The binder covered a mostly loop-built surface of thioredoxin from Agaricomycetidae, centred on the tryptophan of the Trp-Cys-Gly-Pro-Cys active-site motif and bordered by charged residues.

Target sequence: MVEKIESMEQFQKLINGDVPVVIDCYADWCGPCRTIAPIFAKLSDEFTQVKFYKLNIDEQQDISNKLQIRSIPAFFIFRKGNKIEELVGANPSALRVRIHRSLAGCPS

The starting binder was a 126-residue nanobody: QVQLVESGGGLVQAGGSLRLSCAVSGRTISNYFLGWFRQAPGKEREFVAGIPWSRGSTYVADSAKGRFTISRDNAKNSVYLQMDSLKPEDTALYYCAAISNDYVGNWDSASSYAYWGQGTQVTVSS

Predicted starting complex, target first:
């Protein structure tokens, strides 16, 4: 299940948690963002140990600026306040690899 | 396809202001991102400011922050660039441009934009 980030407060709470959080950064005007969205949703069903969120960069400009987003789609994985993975562009294979890697050392 | 027509350029003294307009026609642009670029002689096109059509959020280059404001008027199918505190370094040909749904990269890179106007000249005298 892919949930939406709706505030800076929510974002800060999510990235500081013990569970990896994968964030799909997108905009309405971004065609490749729409193309990868169903793939991201499918990955959320596969990797149930990871939290999946999406961020509209036009709605959340403060967060977008904090993440220094300059190109979309962009994907970030956070755990315990640290950015542990980053991917720019609509590359499903690379995205899957990074999500899988984010589970290394994760309690279960 | 989308057609973009700039207007409002001209000669102005340093410290002055100009308002550029970009009239958009041809098709519905609800999912487009509109940007202003400028090109000084002998230089590459440089991002100035941009705005997604569907939302009021704005993107402004560091060189223009605090001086230039981008806005849109959906009813008039127009995008505007208000340029205040103009400097001789702002002298350039100013272009309106659009990112289409099928072509996305870095919004401050000219290579991401599929549609371009013909440009309007802005000349700032000292």
């Amino acid at each position: 299940m892919v949930e939406k980030i709706e505030s800076m407060e929510q974002f800060q709470k999510l990235i500081n948690g013990d569970v990896p959080v994968v964030i799909d950064c997108y905009a309405d005007w971004c065609g490749p963002c729409r193309t990868i969205a169903p793939i991201f949703a499918k990955l959320s069903d596969e990797f149930t140990q990871v939290k999946f969120y999406k961020l509209n960069i036009d709605e959340q400009q403060d967060i977008s600026n904090k993440l220094q987003i300059r190109s979309i789609p962009a994907f970030f994985i956070f755990r315990k306040g640290n950015k542990i993975e980053e991917l720019v562009g609509a590359n499903p294979s690379a995205l899957r690899v990074r999500i899988h890697r984010s589970l290394a050392g994760c309690p279960s | 396809q989308v057609q973009l027509v700039e207007s409002g350029g001209g000669l102005v003294q340093a410290g002055g202001s100009l308002r550029l307009s970009c009239a958009v026609s041809g098709r519905t642009i609800s999912n487009y991102f509109l940007g202003w670029f400028r090109q000084a002689p002998g230089k590459e096109r440089e991002f100035v400011a941009g705005i997604p059509w569907s939302r009021g959020s704005t993107y402004v280059a560091d060189s223009a922050k605090g001086r230039f404001t981008i806005s849109r008027d959906n009813a008039k199918n127009s995008v505007y660039l208000q340029m205040d505190s103009l400097k001789p370094e702002d002298t350039a040909l100013y272009y309106c441009a659009a990112i289409s749904n099928d072509y996305v990269g870095n919004w401050d890179s000219a290579s991401s934009y599929a549609y371009w106007g013909q440009g309007t000249q802005v000349t700032v005298s000292s």

Numbering runs sequentially along each chain and follows no antibody scheme. All structures, and all effects judged from their interfaces, were computed rather than measured. Each trial mutated the best design so far, called the incumbent, and was compared with it.

## Trial 1: Y59G

Binder Tyr59, in CDR2, hydrogen-bonded to target Asp58. The model said Y59G greatly weakened the interface. No reliable binding position emerged, perhaps because glycine left no side chain to reach the aspartate.

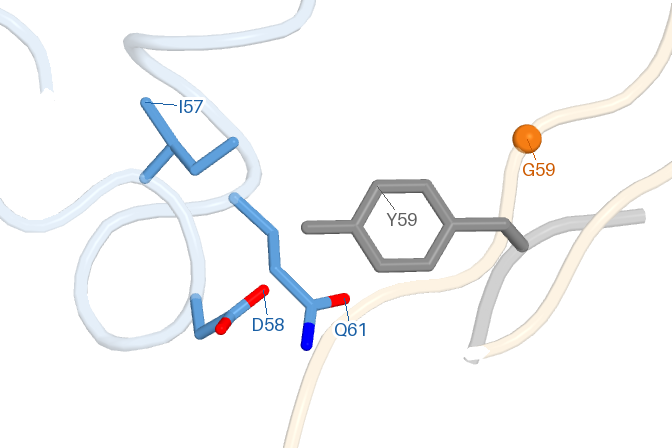
Y59G with target Ile57, Asp58 and Gln61, showing the old side chain in gray, the new in orange and target residues in blue. These views use one predicted model apiece and draw its polar contacts as dashes; the text follows the consensus of the predictions, so the two can differ.

## Trial 2: N101E and G105P

In CDR3, Asn101 shared a backbone hydrogen bond with target Gly31, and the Gly105 backbone bonded to target Ser71. What was modeled was N101E with G105P, and it appeared to impair binding severely. The complex was uncertain. Proline lacks an amide hydrogen and may have disrupted backbone bonding, though the glutamate could also have contributed.

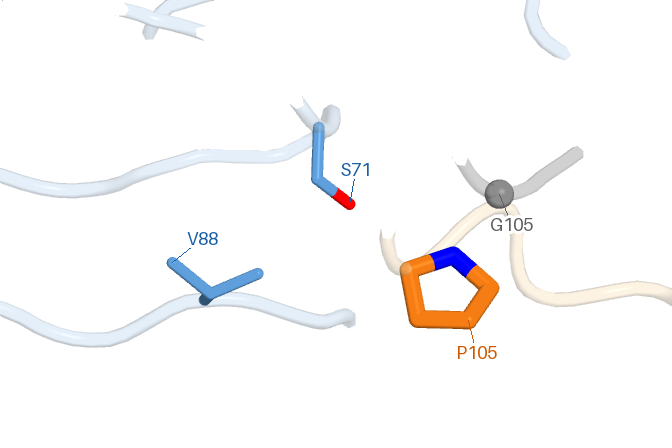
G105P with target Ser71 and Val88.

## Trial 3: S57R and Y59D

Ser57 of CDR2 rested against target Asp58 and Gln61, beside the bond from binder Tyr59 to that aspartate. On the matter of S57R with Y59D, predicted binding suffered. The new contacts could not be trusted, but placing an acid near target Asp58 plausibly caused repulsion.

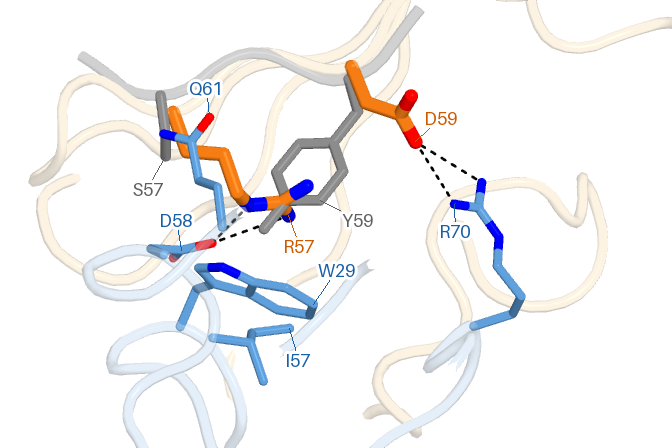
S57R and Y59D with target Trp29, Asp58 and Gln61.

## Trial 4: G105Y and D108P

In CDR3, Gly105 bonded through its backbone to target Ser71, and Asp108 formed a salt bridge with target Arg70. The entry for G105Y with D108P was strongly favorable for predicted binding, and the pair became the incumbent.

The binder shifted on the target. Tyr105 lay against target Trp29 and Pro32 and made a backbone-to-backbone hydrogen bond with target Ile72, while Pro108 leaned on target Arg70. Binder Asn31 gained a hydrogen bond to target Arg34, and binder Ser57 exchanged its packing against target Asp58 for bonds to Asp58 and Gln61. The bonds from binder Tyr59 to target Asp58 and binder Asn101 to target Gly31 were lost. An aromatic ring covering exposed tryptophan and proline likely helped, although neither mutation was tested alone.

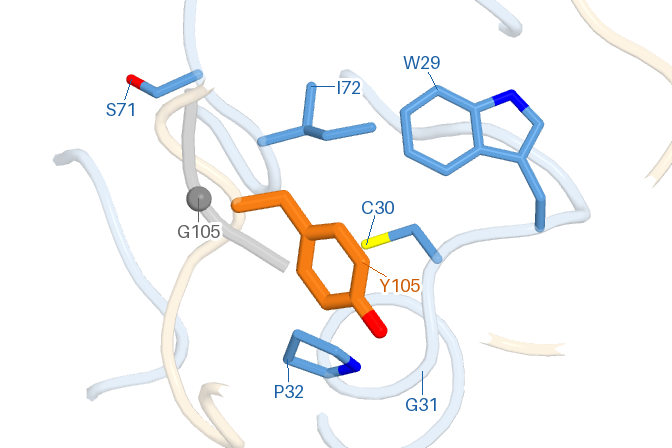
G105Y with target Trp29, Pro32, Ser71 and Ile72.

## Trial 5: R55D and Y105F

Arg55 of CDR2 now only grazed target Trp29 and Asp58, while Tyr105 engaged target Trp29, Pro32 and Ile72. Introducing R55D with Y105F brought a steep decline in predicted binding. No dependable pose remained, even with the ring retained. Either the missing hydroxyl or a new acid near target Asp58 could have been responsible.

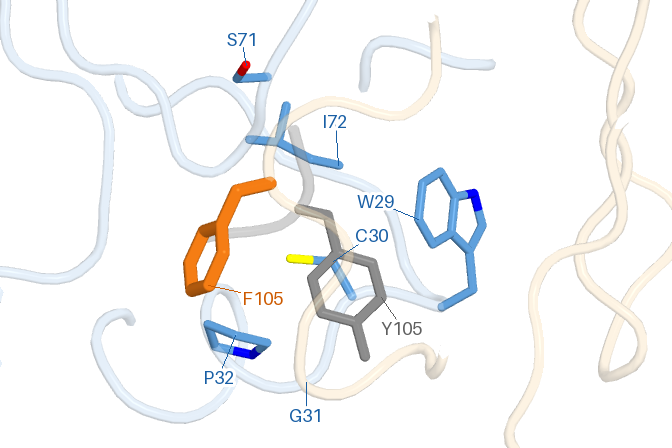
Y105F with target Trp29, Pro32 and Ile72.

## Trial 6: P52W and P108Q

Pro52 of CDR2 sat against target Trp29, and Pro108 of CDR3 against target Arg70. The computed binding verdict on P52W with P108Q: much worsened. The binder could not be placed reliably. Tryptophan may have crowded a snug contact, and removing both prolines may have loosened the loops.

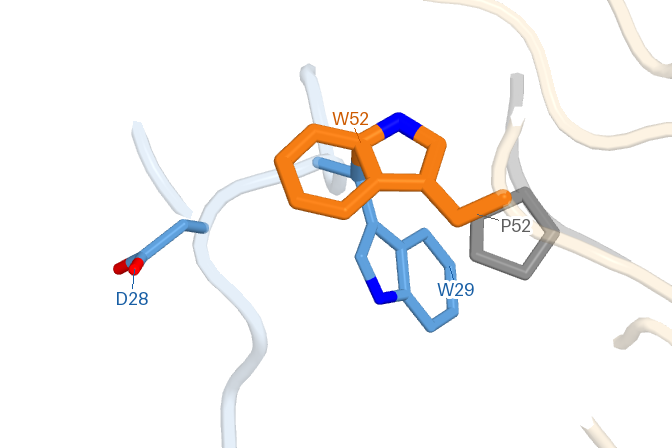
P52W with target Asp28 and Trp29.

## Trial 7: P52E and Y105G

Binder Pro52 and Tyr105 both touched target Trp29, with the tyrosine also engaging target Pro32 and Ile72. The model said P52E with Y105G sharply weakened the interface. The resulting arrangement was doubtful, but a charge and a glycine probably stripped nonpolar cover from the target's indole ring.

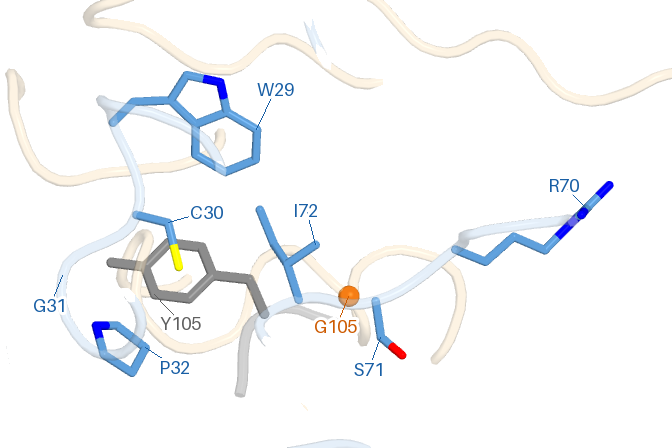
Y105G laid onto the earlier design's pose, with target Trp29, Pro32 and Ile72.

## Trial 8: Y103M and N106K

In CDR3, Tyr103 lay against target Ala90 and bonded to it backbone to backbone, while Asn106 touched target Ser71. Modeled together, Y103M and N106K appeared to impair binding. Met103 and Lys106 kept those same contacts, which left the decline unexplained.

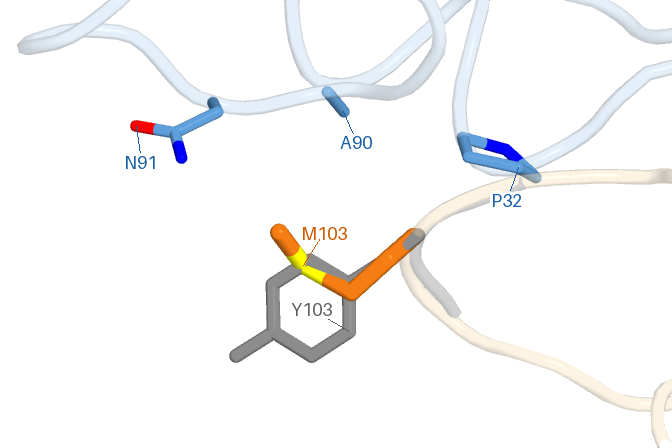
Y103M with target Pro32, Ala90 and Asn91.

## Trial 9: Y103I and V104K

Binder Tyr103 and Val104 met target Ala90 and Gly89, respectively. As for Y103I with V104K, predicted binding suffered. Ile103 kept the backbone bond and reached target Gly89, but Lys104 only skimmed its surroundings, including target Pro32, Ile72 and Val88. Binder Tyr59 regained its bond to target Asp58, and binder Tyr105 added contacts with target Cys30 and Ser71. A charge in a largely nonpolar patch may have outweighed those gains.

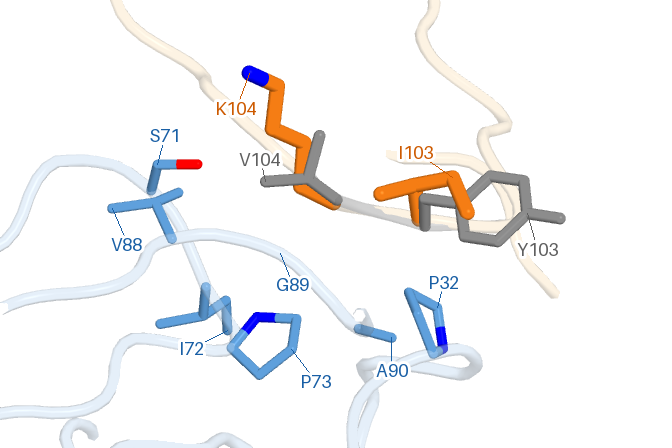
Y103I and V104K with target Pro32, Ile72, Gly89 and Ala90.

## Trial 10: D102E and Y105M

Asp102 of CDR3 brushed target Pro32, while Tyr105 covered target Trp29 and Pro32 and bonded to Ile72. The entry for D102E with Y105M was strongly unfavorable for predicted binding. No convincing complex formed. Flexible methionine may have been a poor substitute for a flat ring, though its effect was not isolated.

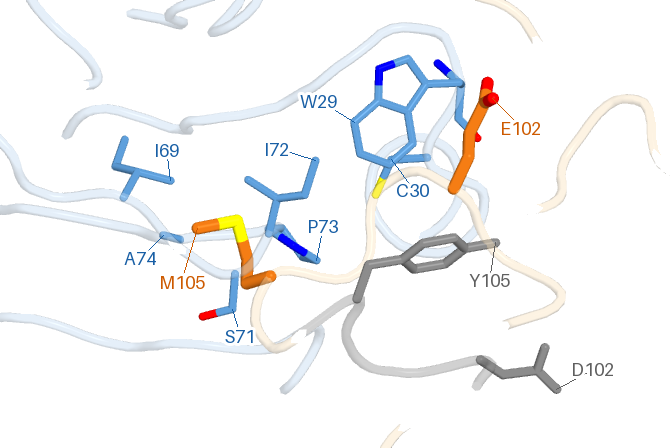
Y105M and D102E laid onto the earlier design's pose, with target Trp29, Cys30, Ser71 and Ile72.

## Trial 11: D102S and Y103R

Binder Asp102 lay at the fringe of target Pro32, and binder Tyr103 against target Ala90. Introducing D102S with Y103R gave a large decline in predicted binding. Ser102 stayed marginal. Arg103 kept the backbone bond but replaced the packing with another hydrogen bond to the target Ala90 backbone, and binder Tyr59 again bonded to target Asp58. Added hydrogen bonds apparently could not offset the lost packing or the loop's altered charge.

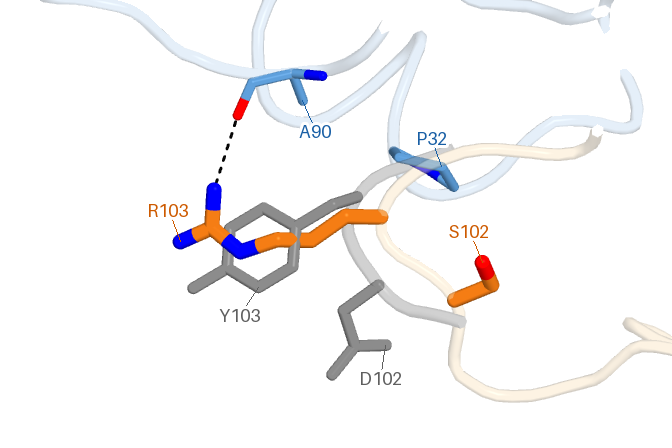
Y103R and D102S with target Pro32 and Ala90.

## Trial 12: L34M

Leu34 of CDR1 had no lasting contact with the target. The computed binding verdict on L34M: steady. Met34 was equally uninvolved, as might be expected of a conservative swap outside the interface, and it was not kept.

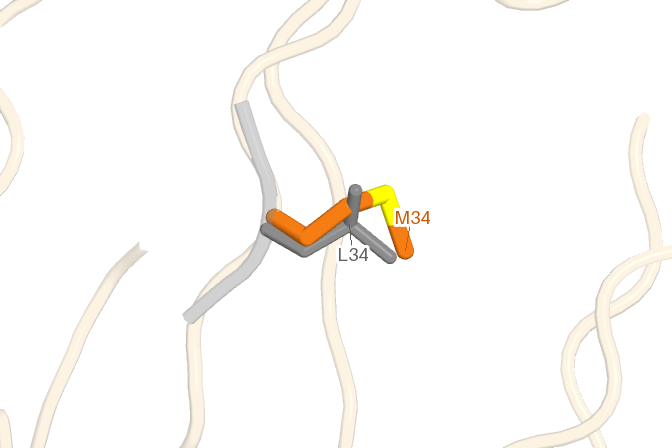
L34M, with no target residue near enough to draw.

## Trial 13: N31G and N106A

Asn31 of CDR1 hydrogen-bonded to target Arg34, and Asn106 of CDR3 touched target Ser71. The model said N31G with N106A left the interface about as strong, and the incumbent stood. Gly31 merely grazed target Trp29, as Ala106 did target Arg70 and Ser71, suggesting that neither asparagine was essential.

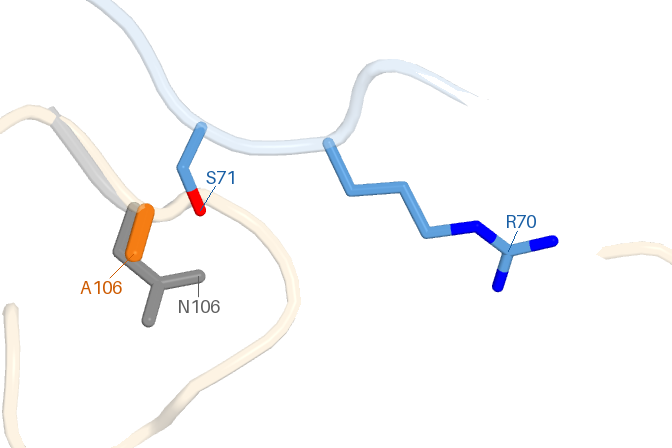
N106A with target Arg70 and Ser71.

## Trial 14: Y59K

In the incumbent, Tyr59 made only glancing contact with target Trp29, Ile57 and Asp58. On the matter of Y59K, predicted binding was essentially unaffected, and the mutation was not carried forward. Lys59 formed a salt bridge with target Asp58, while binder Ser57 lost its bond to target Gln61. Gain and loss may have cancelled.

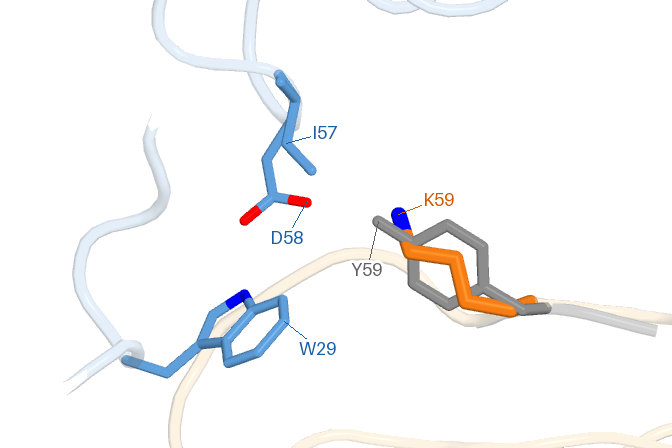
Y59K with target Trp29, Ile57 and Asp58.

## Trial 15: S57N and V104L

Binder Ser57 hydrogen-bonded to target Asp58 and Gln61, and binder Val104 rested on target Gly89. What was modeled was S57N with V104L, and it appeared to impair binding badly. The binder's position became uncertain. Both side chains grew, so either may have overfilled a close fit.

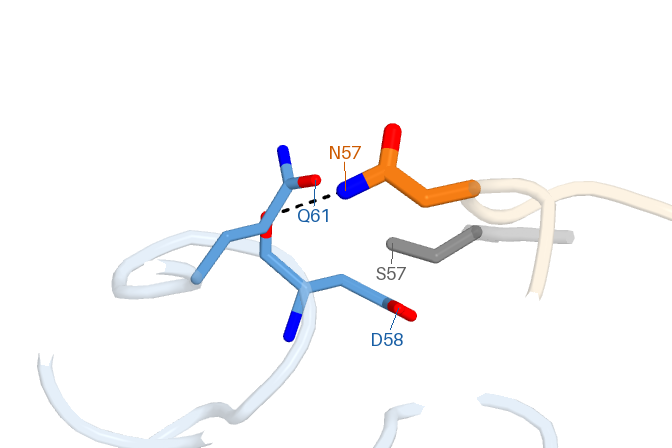
S57N with target Asp58 and Gln61.

## Trial 16: F33Y and Y103L

Phe33 of CDR1 pressed against target Trp29, and Tyr103 of CDR3 against target Ala90. The entry for F33Y with Y103L was highly unfavorable for predicted binding. Tyr33 still met the tryptophan, Leu103 kept only the backbone bond, and binder Asn106 gained a hydrogen bond to target Ser71. Lost packing at 103 or an awkwardly placed hydroxyl at 33 might have contributed, but such modest changes hardly explained the size of the drop.

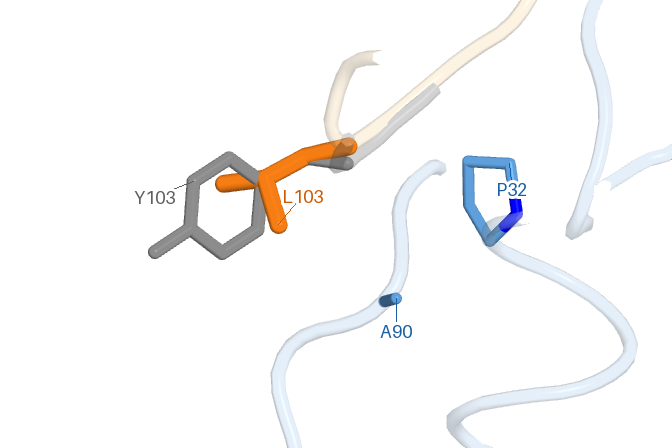
Y103L with target Pro32 and Ala90.

## Trial 17: N101S and S112A

In CDR3, Asn101 lightly touched target Pro32, and Ser112 had no persistent target contact. Introducing N101S with S112A brought an improvement in predicted binding, and both joined the incumbent. Neither new residue added a contact itself. However, binder Tyr59 gained a hydrogen bond to target Trp29 and packing against target Ile57, and binder Ser57 settled against target Asp58. Binder Asn31 lost its bond to target Arg34. The benefit seemed indirect, perhaps through better seating of CDR2.

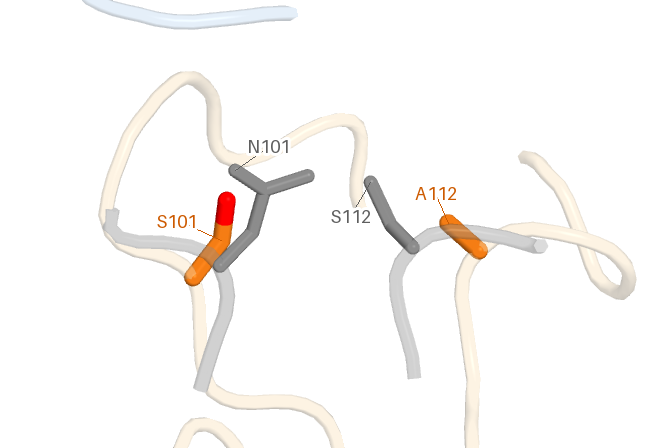
N101S and S112A, with no target residue near enough to draw.

## Trial 18: I99F

Ile99, at the base of CDR3, made no regular contact with the target. The computed binding verdict on I99F: improved, making this the incumbent. Phe99 also stayed clear of the target, and a hydrogen bond from binder Asn106 to target Ser71 disappeared. The contacts did not explain the gain, though the larger ring may have braced the loop internally.

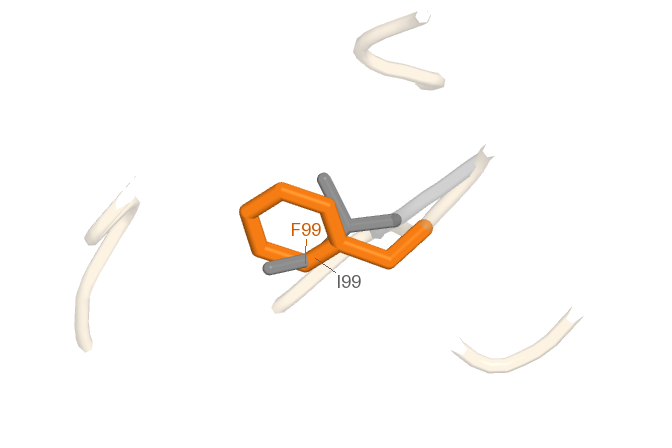
I99F, with no target residue near enough to draw.

## Trial 19: Y59F and N106F

Binder Tyr59 now hydrogen-bonded to target Trp29 and Asp58 and lay against Trp29 and Ile57, while binder Asn106 skimmed target Arg70 and Ser71. The model said Y59F with N106F greatly weakened the interface. No trustworthy pose resulted. Losing the bonding hydroxyl was a plausible cause, but so was the added bulk at 106.

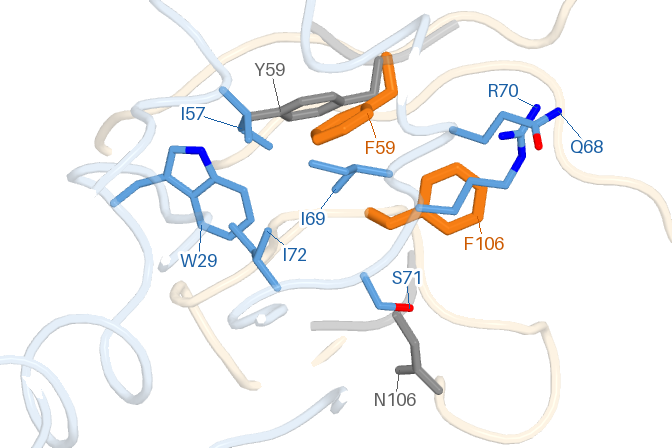
Y59F and N106F laid onto the earlier design's pose, with target Trp29, Ile57, Arg70 and Ser71.

## The final design

The best design came from trial 18 and carried I99F, N101S, G105Y, D108P and S112A. Its predicted binding was far better than that of the starting nanobody, and its interface was modeled with confidence.

Final sequence: QVQLVESGGGLVQAGGSLRLSCAVSGRTISNYFLGWFRQAPGKEREFVAGIPWSRGSTYVADSAKGRFTISRDNAKNSVYLQMDSLKPEDTALYYCAAFSSDYVYNWPSASAYAYWGQGTQVTVSS

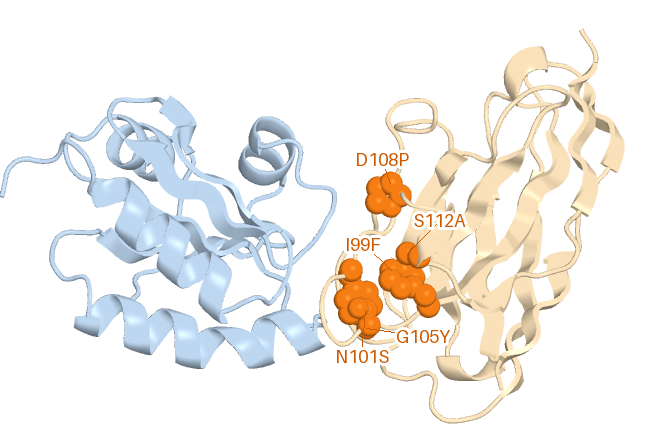
The whole final complex, with the target pale blue, the binder pale orange and side chains that differ from the start as orange spheres.

## What the predictions favored

The predictions favored surrounding target Trp29 with rings, supplied by binder Phe33, Pro52, Tyr59, Tyr105 and Trp107. Tyr105 also covered target Pro32 and bonded to the target Ile72 backbone. Trp107, never mutated, spanned target Ile69 to Ile72, and Pro108 rested on target Arg70.

Near target Asp58 and Gln61, the preferred binder residues were hydrogen-bond donors: a small serine at 57 and tyrosine at 59, where lysine was tolerated in an earlier incumbent. Along target Gly89 and Ala90, they were a compact valine at 104 and tyrosine at 103. Every variant replacing Tyr103 fared worse despite keeping its backbone bond. Phe99 and the Ser101 and Ala112 pair appeared to help CDR3 with little or no target contact.

The predictions argued against acids at binder positions 52, 55 and 59, glycine at 59, larger side chains at 52, 57 and 104, and replacing Tyr103 or Tyr105. Apart from Y59G, these cautions came from paired mutations, so the blame at any single position remained an inference.